A binder for this site on a HicB family antitoxin, from a bacterial type II toxin-antitoxin system, faced a mixed chemical problem. It had to satisfy the backbone of an exposed strand and a polar loop, while covering methionines and aromatic rings that lay among charged side chains.

Target sequence: MGDQERYDISEVSLKPSLLTVIIFPDSGRYVAKCPELDLATEMDTPHEAVEAIVQMLKEYAEDYHSREEMFARSPNRAHHKPYIDVLLECKTDWDIQELLEIKYGHLHLQPVSTGVA

Starting minibinder, 92 residues: HDSSGRSFYITFLPKENKDGTYTYVVTLNYRNRRTGRSVPVTRSGVVSRLKTQEELNELYDRVKDRIFRSDDDDPSEEELEEILERILRLLQ

Computed backbone of the complex, before any changes:
């Protein structure tokens, strides 16, 4: 029993995920939002919304990589680079999903029922 | 029919002008995942100061609400451009 920290790495895999996906119902559909990267999509079911945001992450990472100098000058996106680097190393959709913590919003629909502006 | 599959992100790109104001180039990257239609639209405007991350996040949320609360239709390029014009006015 060495004193080496066995790297309870397998248990450290419980550390926080890299990215957050918030899924909440809205107007009979489901919105998925990734706040760290300011990405949003909507689908008919929660499962589809998760699948869609995973595809968006891939598409965004590829776009970011292809125009990196432009994104580096954007104040709302320049800080995304470390996330992009990790996303680009993913080989499967499962790899991306393992980066996500999925949170379901428990909203009573539209606590502010104002008309659309 | 509903427009399930709408997705977007917004990029704000400032450039400092010689007079100390900033020109923001704002791109809305919209995609309808049901149809595969991709529509990038870009507009620019001049503001007196850089915006904070929180201010930009708020503008993002306004676009999200505008797009996702649209009834039944996939927004046209013209509608997306109108959304950007409104965002540019709010950057003021």
């Amino acid at each position: 029993m060495g004193d080496q920290e066995r790297y309870d790495i397998s248990e450290v895999s419980l550390k926080p995920s890299l990215l957050t996906v918030i899924i909440f119902p809205d107007s009979g559909r489901y919105v998925a939002k990734c706040p760290e990267l300011d990405l949003a999509t909507e689908m008919d079911t929660p499962h589809e919304a998760v699948e869609a945001i995973v595809q968006m992450l891939k598409e965004y990472a590829e776009d970011y990589h292809s125009r990196e100098e432009m994104f580096a000058r954007s104040p709302n996106r320049a800080h995304h680079k470390p996330y992009i680097d990790v996303l680009l190393e993913c080989k499967t959709d499962w790899d991306i999903q393992e980066l996500l913590e999925i949170k379901y919003g428990h909203l009573h629909l539209q606590p502010v029922s104002t008309g659309v502006a | 029919h509903d427009s399930s599959g709408r997705s977007f992100y917004i990029t704000f790109l400032p450039k400092e002008n010689k007079d100390g104001t900033y020109t923001y180039v704002v791109t809305l990257n919209y995609r309808n995942r049901r149809t595969g239609r991709s529509v990038p639209v870009t507009r620019s405007g001049v503001v007196s100061r850089l915006k904070t991350q929180e201010e930009l996040n708020e503008l993002y949320d306004r676009v999200k609400d505008r797009i996702f609360r649209s009834d039944d239709d996939d927004p046209s390029e013209e509608e997306l451009e109108e959304i950007l014009e409104r965002i540019l006015r709010l950057l003021q």

All structures and binding outcomes described here were computed predictions, with no experimental measurements behind them.

## Mutant 1: Ser7Leu and Pro14Gln

In the binder's first strand, Ser7 lay against target Thr41 and Met56, and Pro14 against target Pro75. In the computational screen, Ser7Leu with Pro14Gln was predicted to weaken binding greatly. No reliable bound arrangement emerged. Leucine may have been too bulky for the space that serine occupied, but the substitutions were not tested separately. The starting design remained the running best.

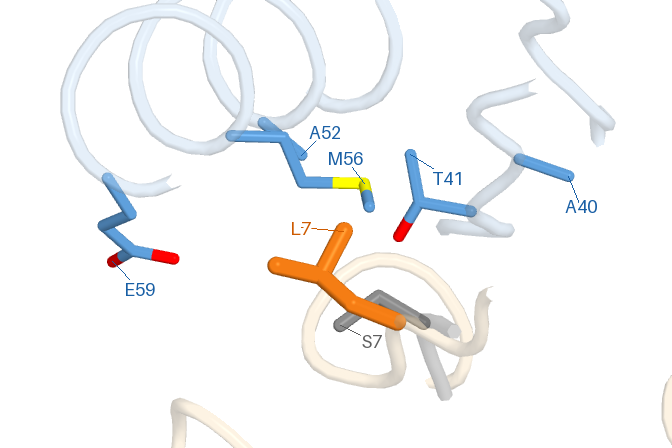
Ser7Leu is overlaid on the earlier design's pose, with the old side chain gray, the new one orange, and target residues including Thr41 and Met56 blue. Dashes in these pictures mark polar contacts in a single prediction; only those that persist from model to model count as bonds in the text.

## Mutant 2: Leu56Gln

Leu56, in the binder's first helix, rested on target Pro75 and Asn76. The Leu56Gln mutant was set against the running best, and its modelled binding was inferior. Glutamine only grazed Asn76, and binder Gln53 also lost its packing there. A polar amide was probably a poor replacement for leucine against the proline ring.

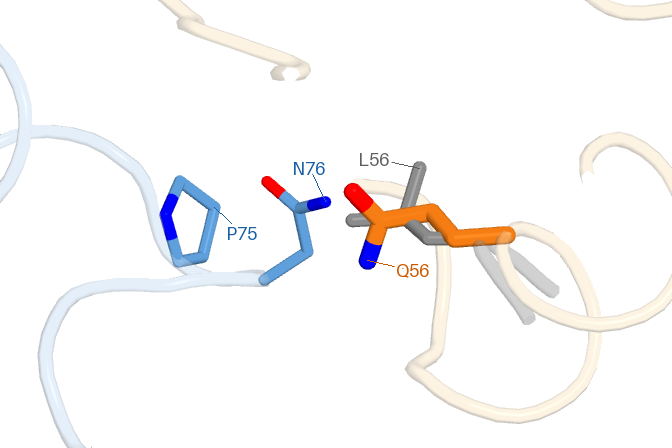
Leu56Gln is shown with target Pro75 and Asn76.

## Mutant 3: Pro40Glu

Pro40, in the binder's third strand, had no persistent contact with the target. For Pro40Glu, predicted binding improved greatly relative to the running best. The glutamate formed a salt bridge with target Arg67, and binder Ser7 and Thr11 gained hydrogen bonds to target Thr41 and Arg77, respectively. The charge pair was a likely cause, perhaps helped by removing a proline from a strand. This substitution was carried forward.

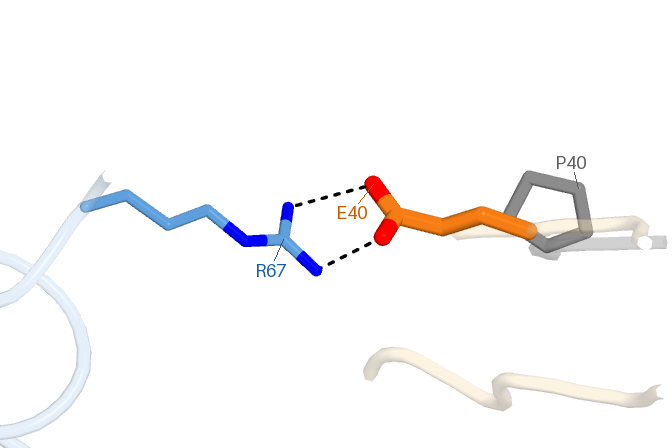
Pro40Glu is shown with target Arg67.

## Mutant 4: Gly5Asp and Phe12Asn

Binder Gly5, in a loop, brushed target Glu42 and Met43, while Phe12, in the first strand, made backbone hydrogen bonds to target Ser74 and Asn76. With Gly5Asp and Phe12Asn installed, the design was predicted to be a far inferior binder. It could not be placed on the target with confidence. Losing either glycine's flexibility or phenylalanine's preference for strands might have disturbed the binding edge.

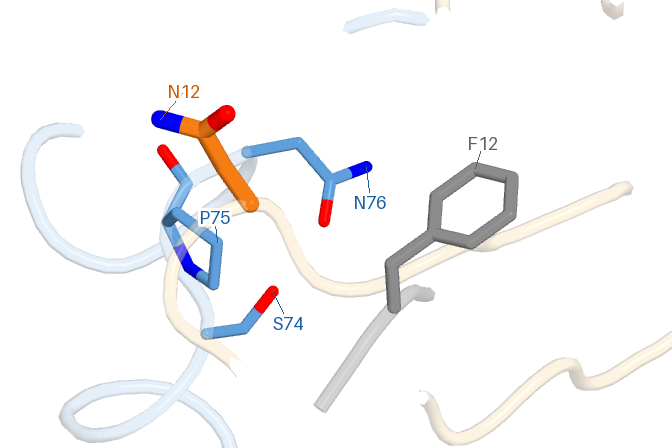
Phe12Asn is overlaid on the earlier design's pose, beside target Ser74, Pro75 and Asn76.

## Mutant 5: Lys15Arg

Lys15, in the binder's first strand, made no lasting target contact. In the screen, Lys15Arg was predicted to leave binding essentially unchanged. Arginine found no steady partner either, consistent with a conservative exchange outside the interface, and it was not kept.

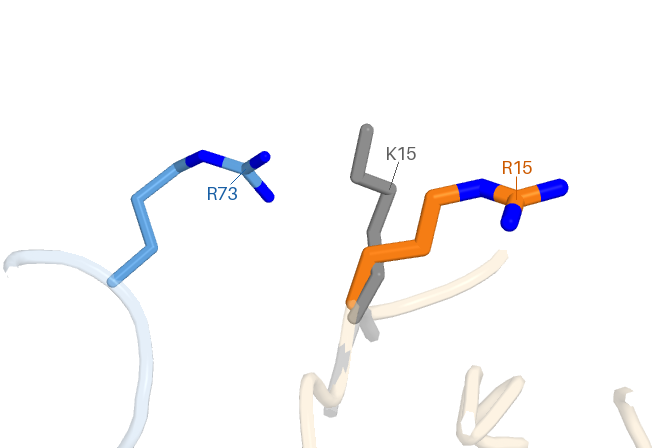
Lys15Arg is shown with target Arg73.

## Mutant 6: Pro14Glu

Pro14Glu replaced the binder proline that lay against target Pro75. Set against the running best, this mutant was about equal in computed binding and was not adopted. Glutamate still packed against Pro75, and salt bridges appeared from binder Arg69 and Asp73 to target Asp26 and Arg29, without evident benefit. This tolerance hinted that Ser7Leu had been the more damaging part of mutant 1.

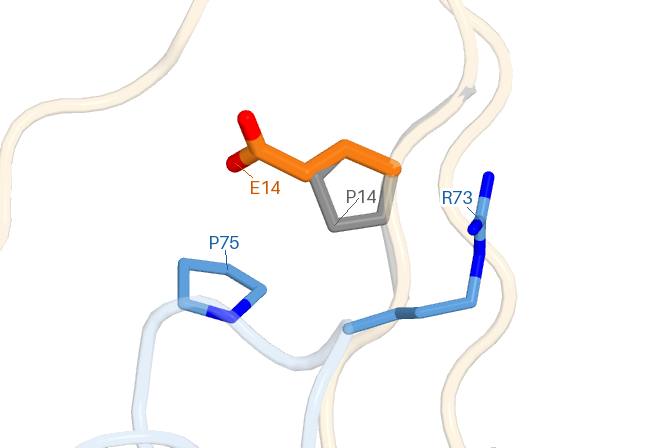
Pro14Glu is shown with target Arg73 and Pro75.

## Mutant 7: Glu40Leu

Binder Glu40 paired with target Arg67. For Glu40Leu, predicted binding deteriorated relative to the running best. Leucine made no stable target contact. Because leucine suits a strand well, the loss suggested that the carboxylate itself mattered, beyond any benefit of removing proline.

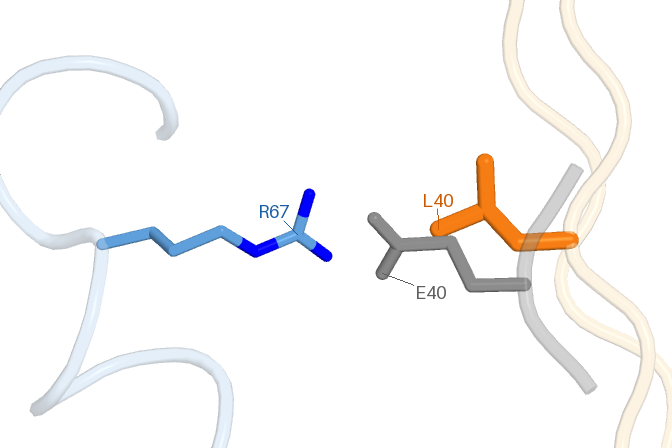
Glu40Leu is shown with target Arg67.

## Mutant 8: Ile10Pro and Lys64Val

Ile10, in the binder's first strand, made backbone hydrogen bonds to target Asn76 and Arg77, and Lys64, in the first helix, just reached target Asp26. With Ile10Pro and Lys64Val installed, the design was predicted to be a superior binder.

Pro10 preserved the hydrogen bonds, presumably through its carbonyl, since proline has no amide hydrogen. Val64 settled against target Ala40, although binder Tyr60 lost its hydrogen bond to that residue's backbone. Binder Ser4 gained a backbone hydrogen bond to target Asp44. Proline may have stiffened a useful conformation, and valine may have suited the small nonpolar alanine, but neither could be credited alone. Both were carried forward.

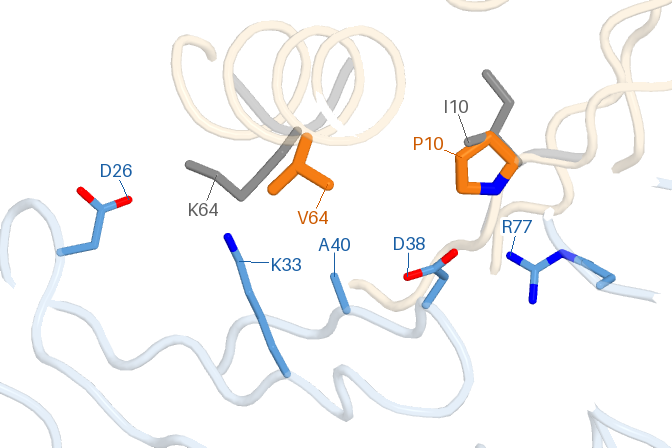
Ile10Pro and Lys64Val are shown with target Asp26, Lys33, Asp38, Ala40 and Arg77.

## Mutant 9: Thr11Ile and Leu84Ile

Binder Thr11, in the first strand, touched target Phe71 and Arg77 and hydrogen-bonded to the latter; Leu84, in the second helix, had no regular target contact. In the screen, Thr11Ile with Leu84Ile was predicted to weaken binding. Ile11 lay against target Met70 and Phe71 but no longer engaged Arg77. Loss of the threonine hydroxyl was a plausible cause, although an effect of Leu84Ile on the fold could not be excluded.

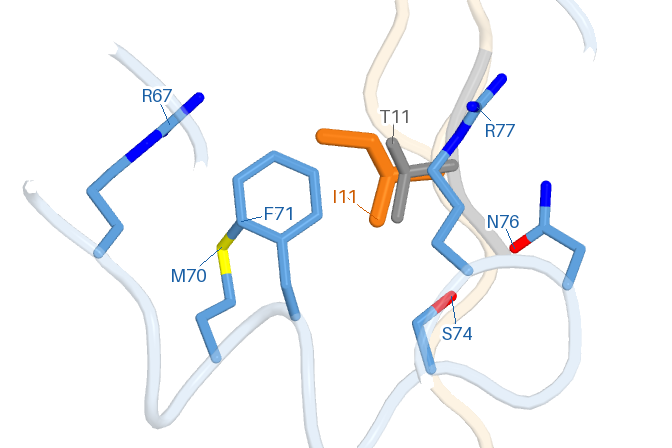
Thr11Ile is shown with target residues including Met70, Phe71 and Arg77.

## Mutant 10: Val64Thr and Phe68Met

Along the binder's first helix, Val64 met target Ala40, and Phe68 covered target Val31, Thr41 and Glu42. The mutant carrying Val64Thr and Phe68Met was compared with the running best, and its modelled binding was indistinguishable. Thr64 only skimmed target Lys33 and Ala40, while Met68 retained Val31 and Glu42. This patch apparently tolerated lighter packing. Neither substitution was kept.

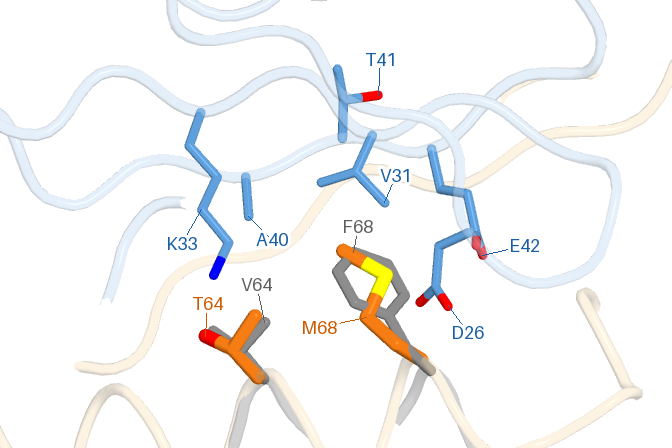
Phe68Met and Val64Thr are shown with target residues including Val31, Lys33, Ala40 and Glu42.

## Mutant 11: Pro75Leu

The binder's own Pro75 sat in a loop without sustained target contact. For Pro75Leu, computed binding deteriorated relative to the running best. Leucine did not engage the target either, and binder Arg6 and Tyr9 lost packing against target Glu42 and Met56, respectively. No direct contact explained the result; proline may have helped to shape the loop.

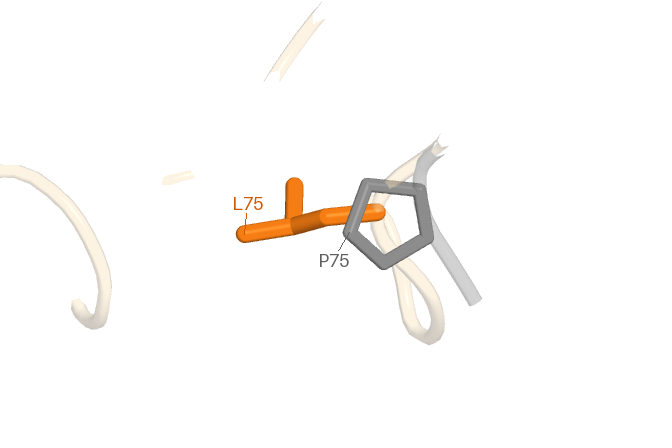
Pro75Leu is shown, with no target residue near enough to draw.

## Mutant 12: Tyr24Glu

Tyr24, in the binder's second strand, lay outside the interface. With Tyr24Glu installed, the design was expected to be an inferior binder. Glutamate also stayed clear of the target, and small contact shifts elsewhere did not account for the loss. Exchanging an aromatic ring for a charge might have unsettled the binder's fold.

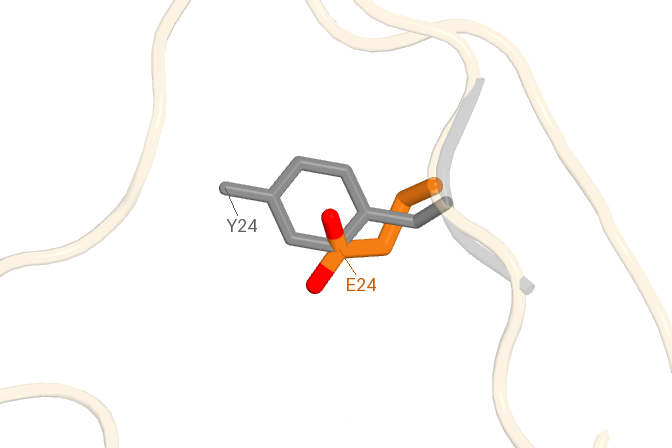
Tyr24Glu is shown, with no target residue close enough to include.

## Mutant 13: Asp61Glu

In the running best, Asp61 of the first helix had no consistent target partner. In the screen, Asp61Glu was predicted to leave binding about the same. The longer side chain formed a salt bridge with target Lys33, but the cost of desolvating and ordering it may have offset the attraction. Aspartate was retained.

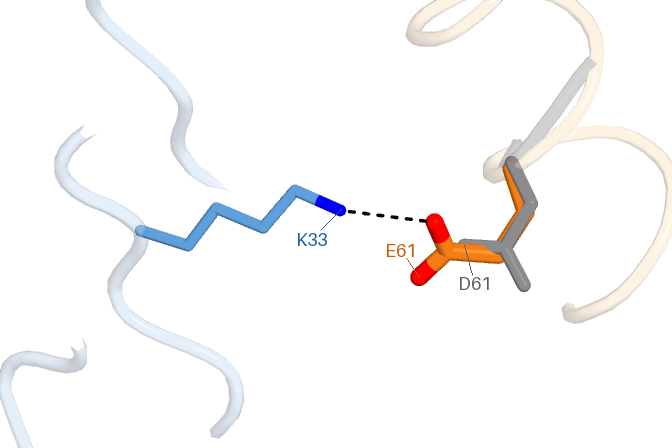
Asp61Glu is shown with target Lys33.

## Mutant 14: Phe8Met

Phe8, in the binder's first strand, paired backbone to backbone with target Ala40 and also packed against it. Set against the running best, the Phe8Met mutant was indistinguishable in predicted binding and was not adopted. Methionine lost the packing but kept the hydrogen bonding, suggesting that the main chain mattered more here than the ring.

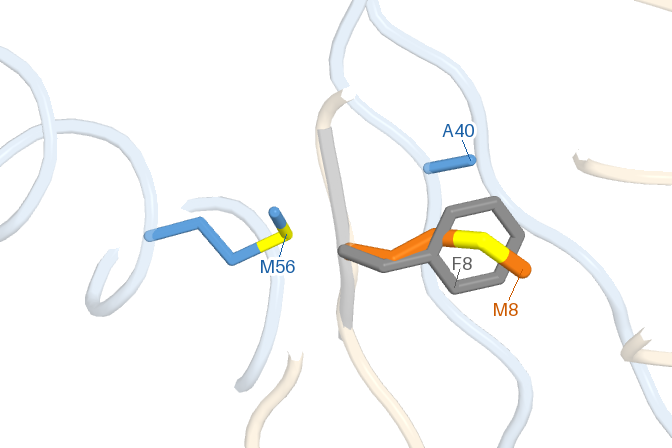
Phe8Met is shown with target Ala40 and Met56.

## Mutant 15: Ser4Ala and Arg33Gln

In the binder's loops, Ser4 made a backbone hydrogen bond to target Asp44, while Arg33 lay on target Met43 and formed a salt bridge with target Glu59. For Ser4Ala with Arg33Gln, predicted binding deteriorated sharply relative to the running best. Ala4 had no steady hold on the target, and Gln33 touched target Met43 and Ala52 but lacked the salt bridge. Losing the charge pair was a plausible cause, though the loss at position 4 could also have contributed.

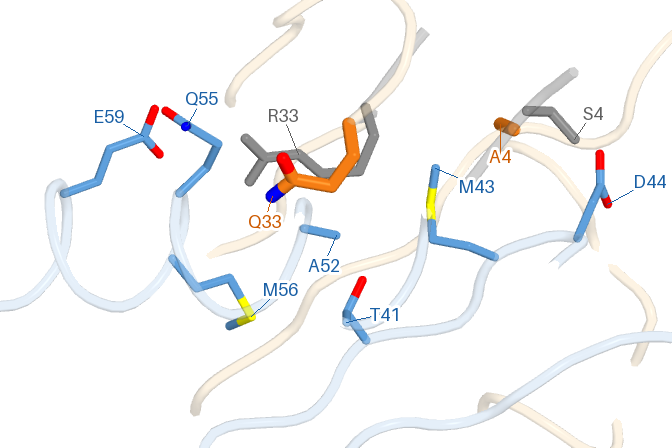
Arg33Gln and Ser4Ala are shown with target residues including Met43, Asp44, Ala52 and Glu59.

## Mutant 16: Leu13Ile

Leu13, in the binder's first strand, nestled against target Met70, Arg73 and Ser74. With Leu13Ile installed, the design was predicted to be an equivalent binder. Isoleucine reached the same residues, so this surface seemed indifferent to where the side chain branched. Leucine was retained.

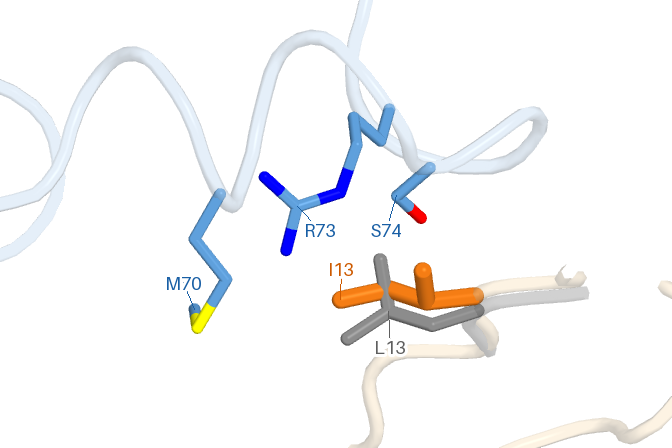
Leu13Ile is shown with target Met70, Arg73 and Ser74.

## Mutant 17: Phe8Ile

Phe8Ile replaced the binder ring that rested on target Ala40 with a β-branched side chain. The mutant was compared with the running best, and its computed binding was about the same. Like methionine, isoleucine kept the backbone pairing without the packing, again implying that the ring was dispensable. It was not carried forward.

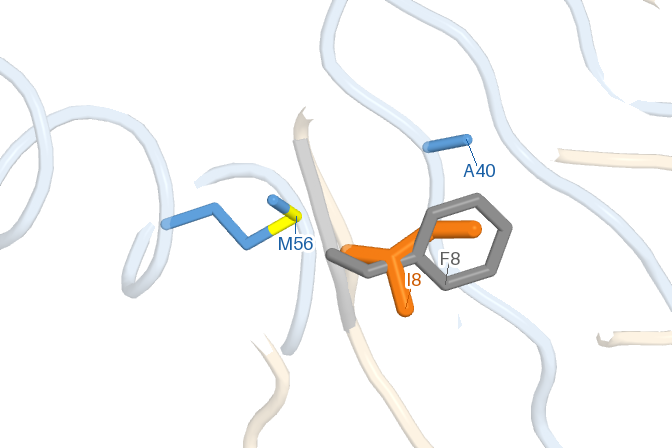
Phe8Ile is shown with target Ala40 and Met56.

## The best design and what the target favored

The best design overall carried Ile10Pro, Pro40Glu and Lys64Val. It was predicted to bind far better than the starting design, and its interface was modelled with confidence.

Final sequence: HDSSGRSFYPTFLPKENKDGTYTYVVTLNYRNRRTGRSVEVTRSGVVSRLKTQEELNELYDRVVDRIFRSDDDDPSEEELEEILERILRLLQ

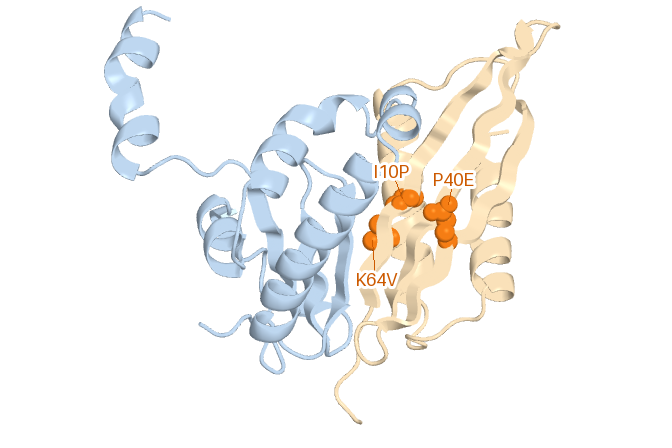
The whole final complex is shown with the target pale blue, the binder pale orange, and side chains that differ from the start as orange spheres.

The predictions favored a binder whose first strand carried the interface, pairing with target Glu42 and Ala40 through positions 6 and 8 and holding the target's Ser74 to Arg77 loop through the backbone at positions 10 and 12. Along that strand, the best design had a small serine at 7, a tyrosine at 9 that spanned nonpolar residues and hydrogen-bonded to target Asp63, a threonine at 11 for target Arg77, and an aliphatic residue at 13. Positions 8 and 14 accepted other side chains.

Around the strand, the clearest predicted preferences were an acid at binder position 40, facing target Arg67, and a nonpolar residue at 56, against target Pro75. Proline at 10 and valine at 64 were favored together. Support for binder Ser4, Ser7, Thr11 and the positive charge at 33 likewise came from paired substitutions.

The predictions argued against giving up these contacts, against combining Gly5Asp with Phe12Asn, and against treating binder Tyr24 and Pro75 as free to change because they lay outside the interface. An added salt bridge was not always rewarded, as the one to target Lys33 brought no predicted gain.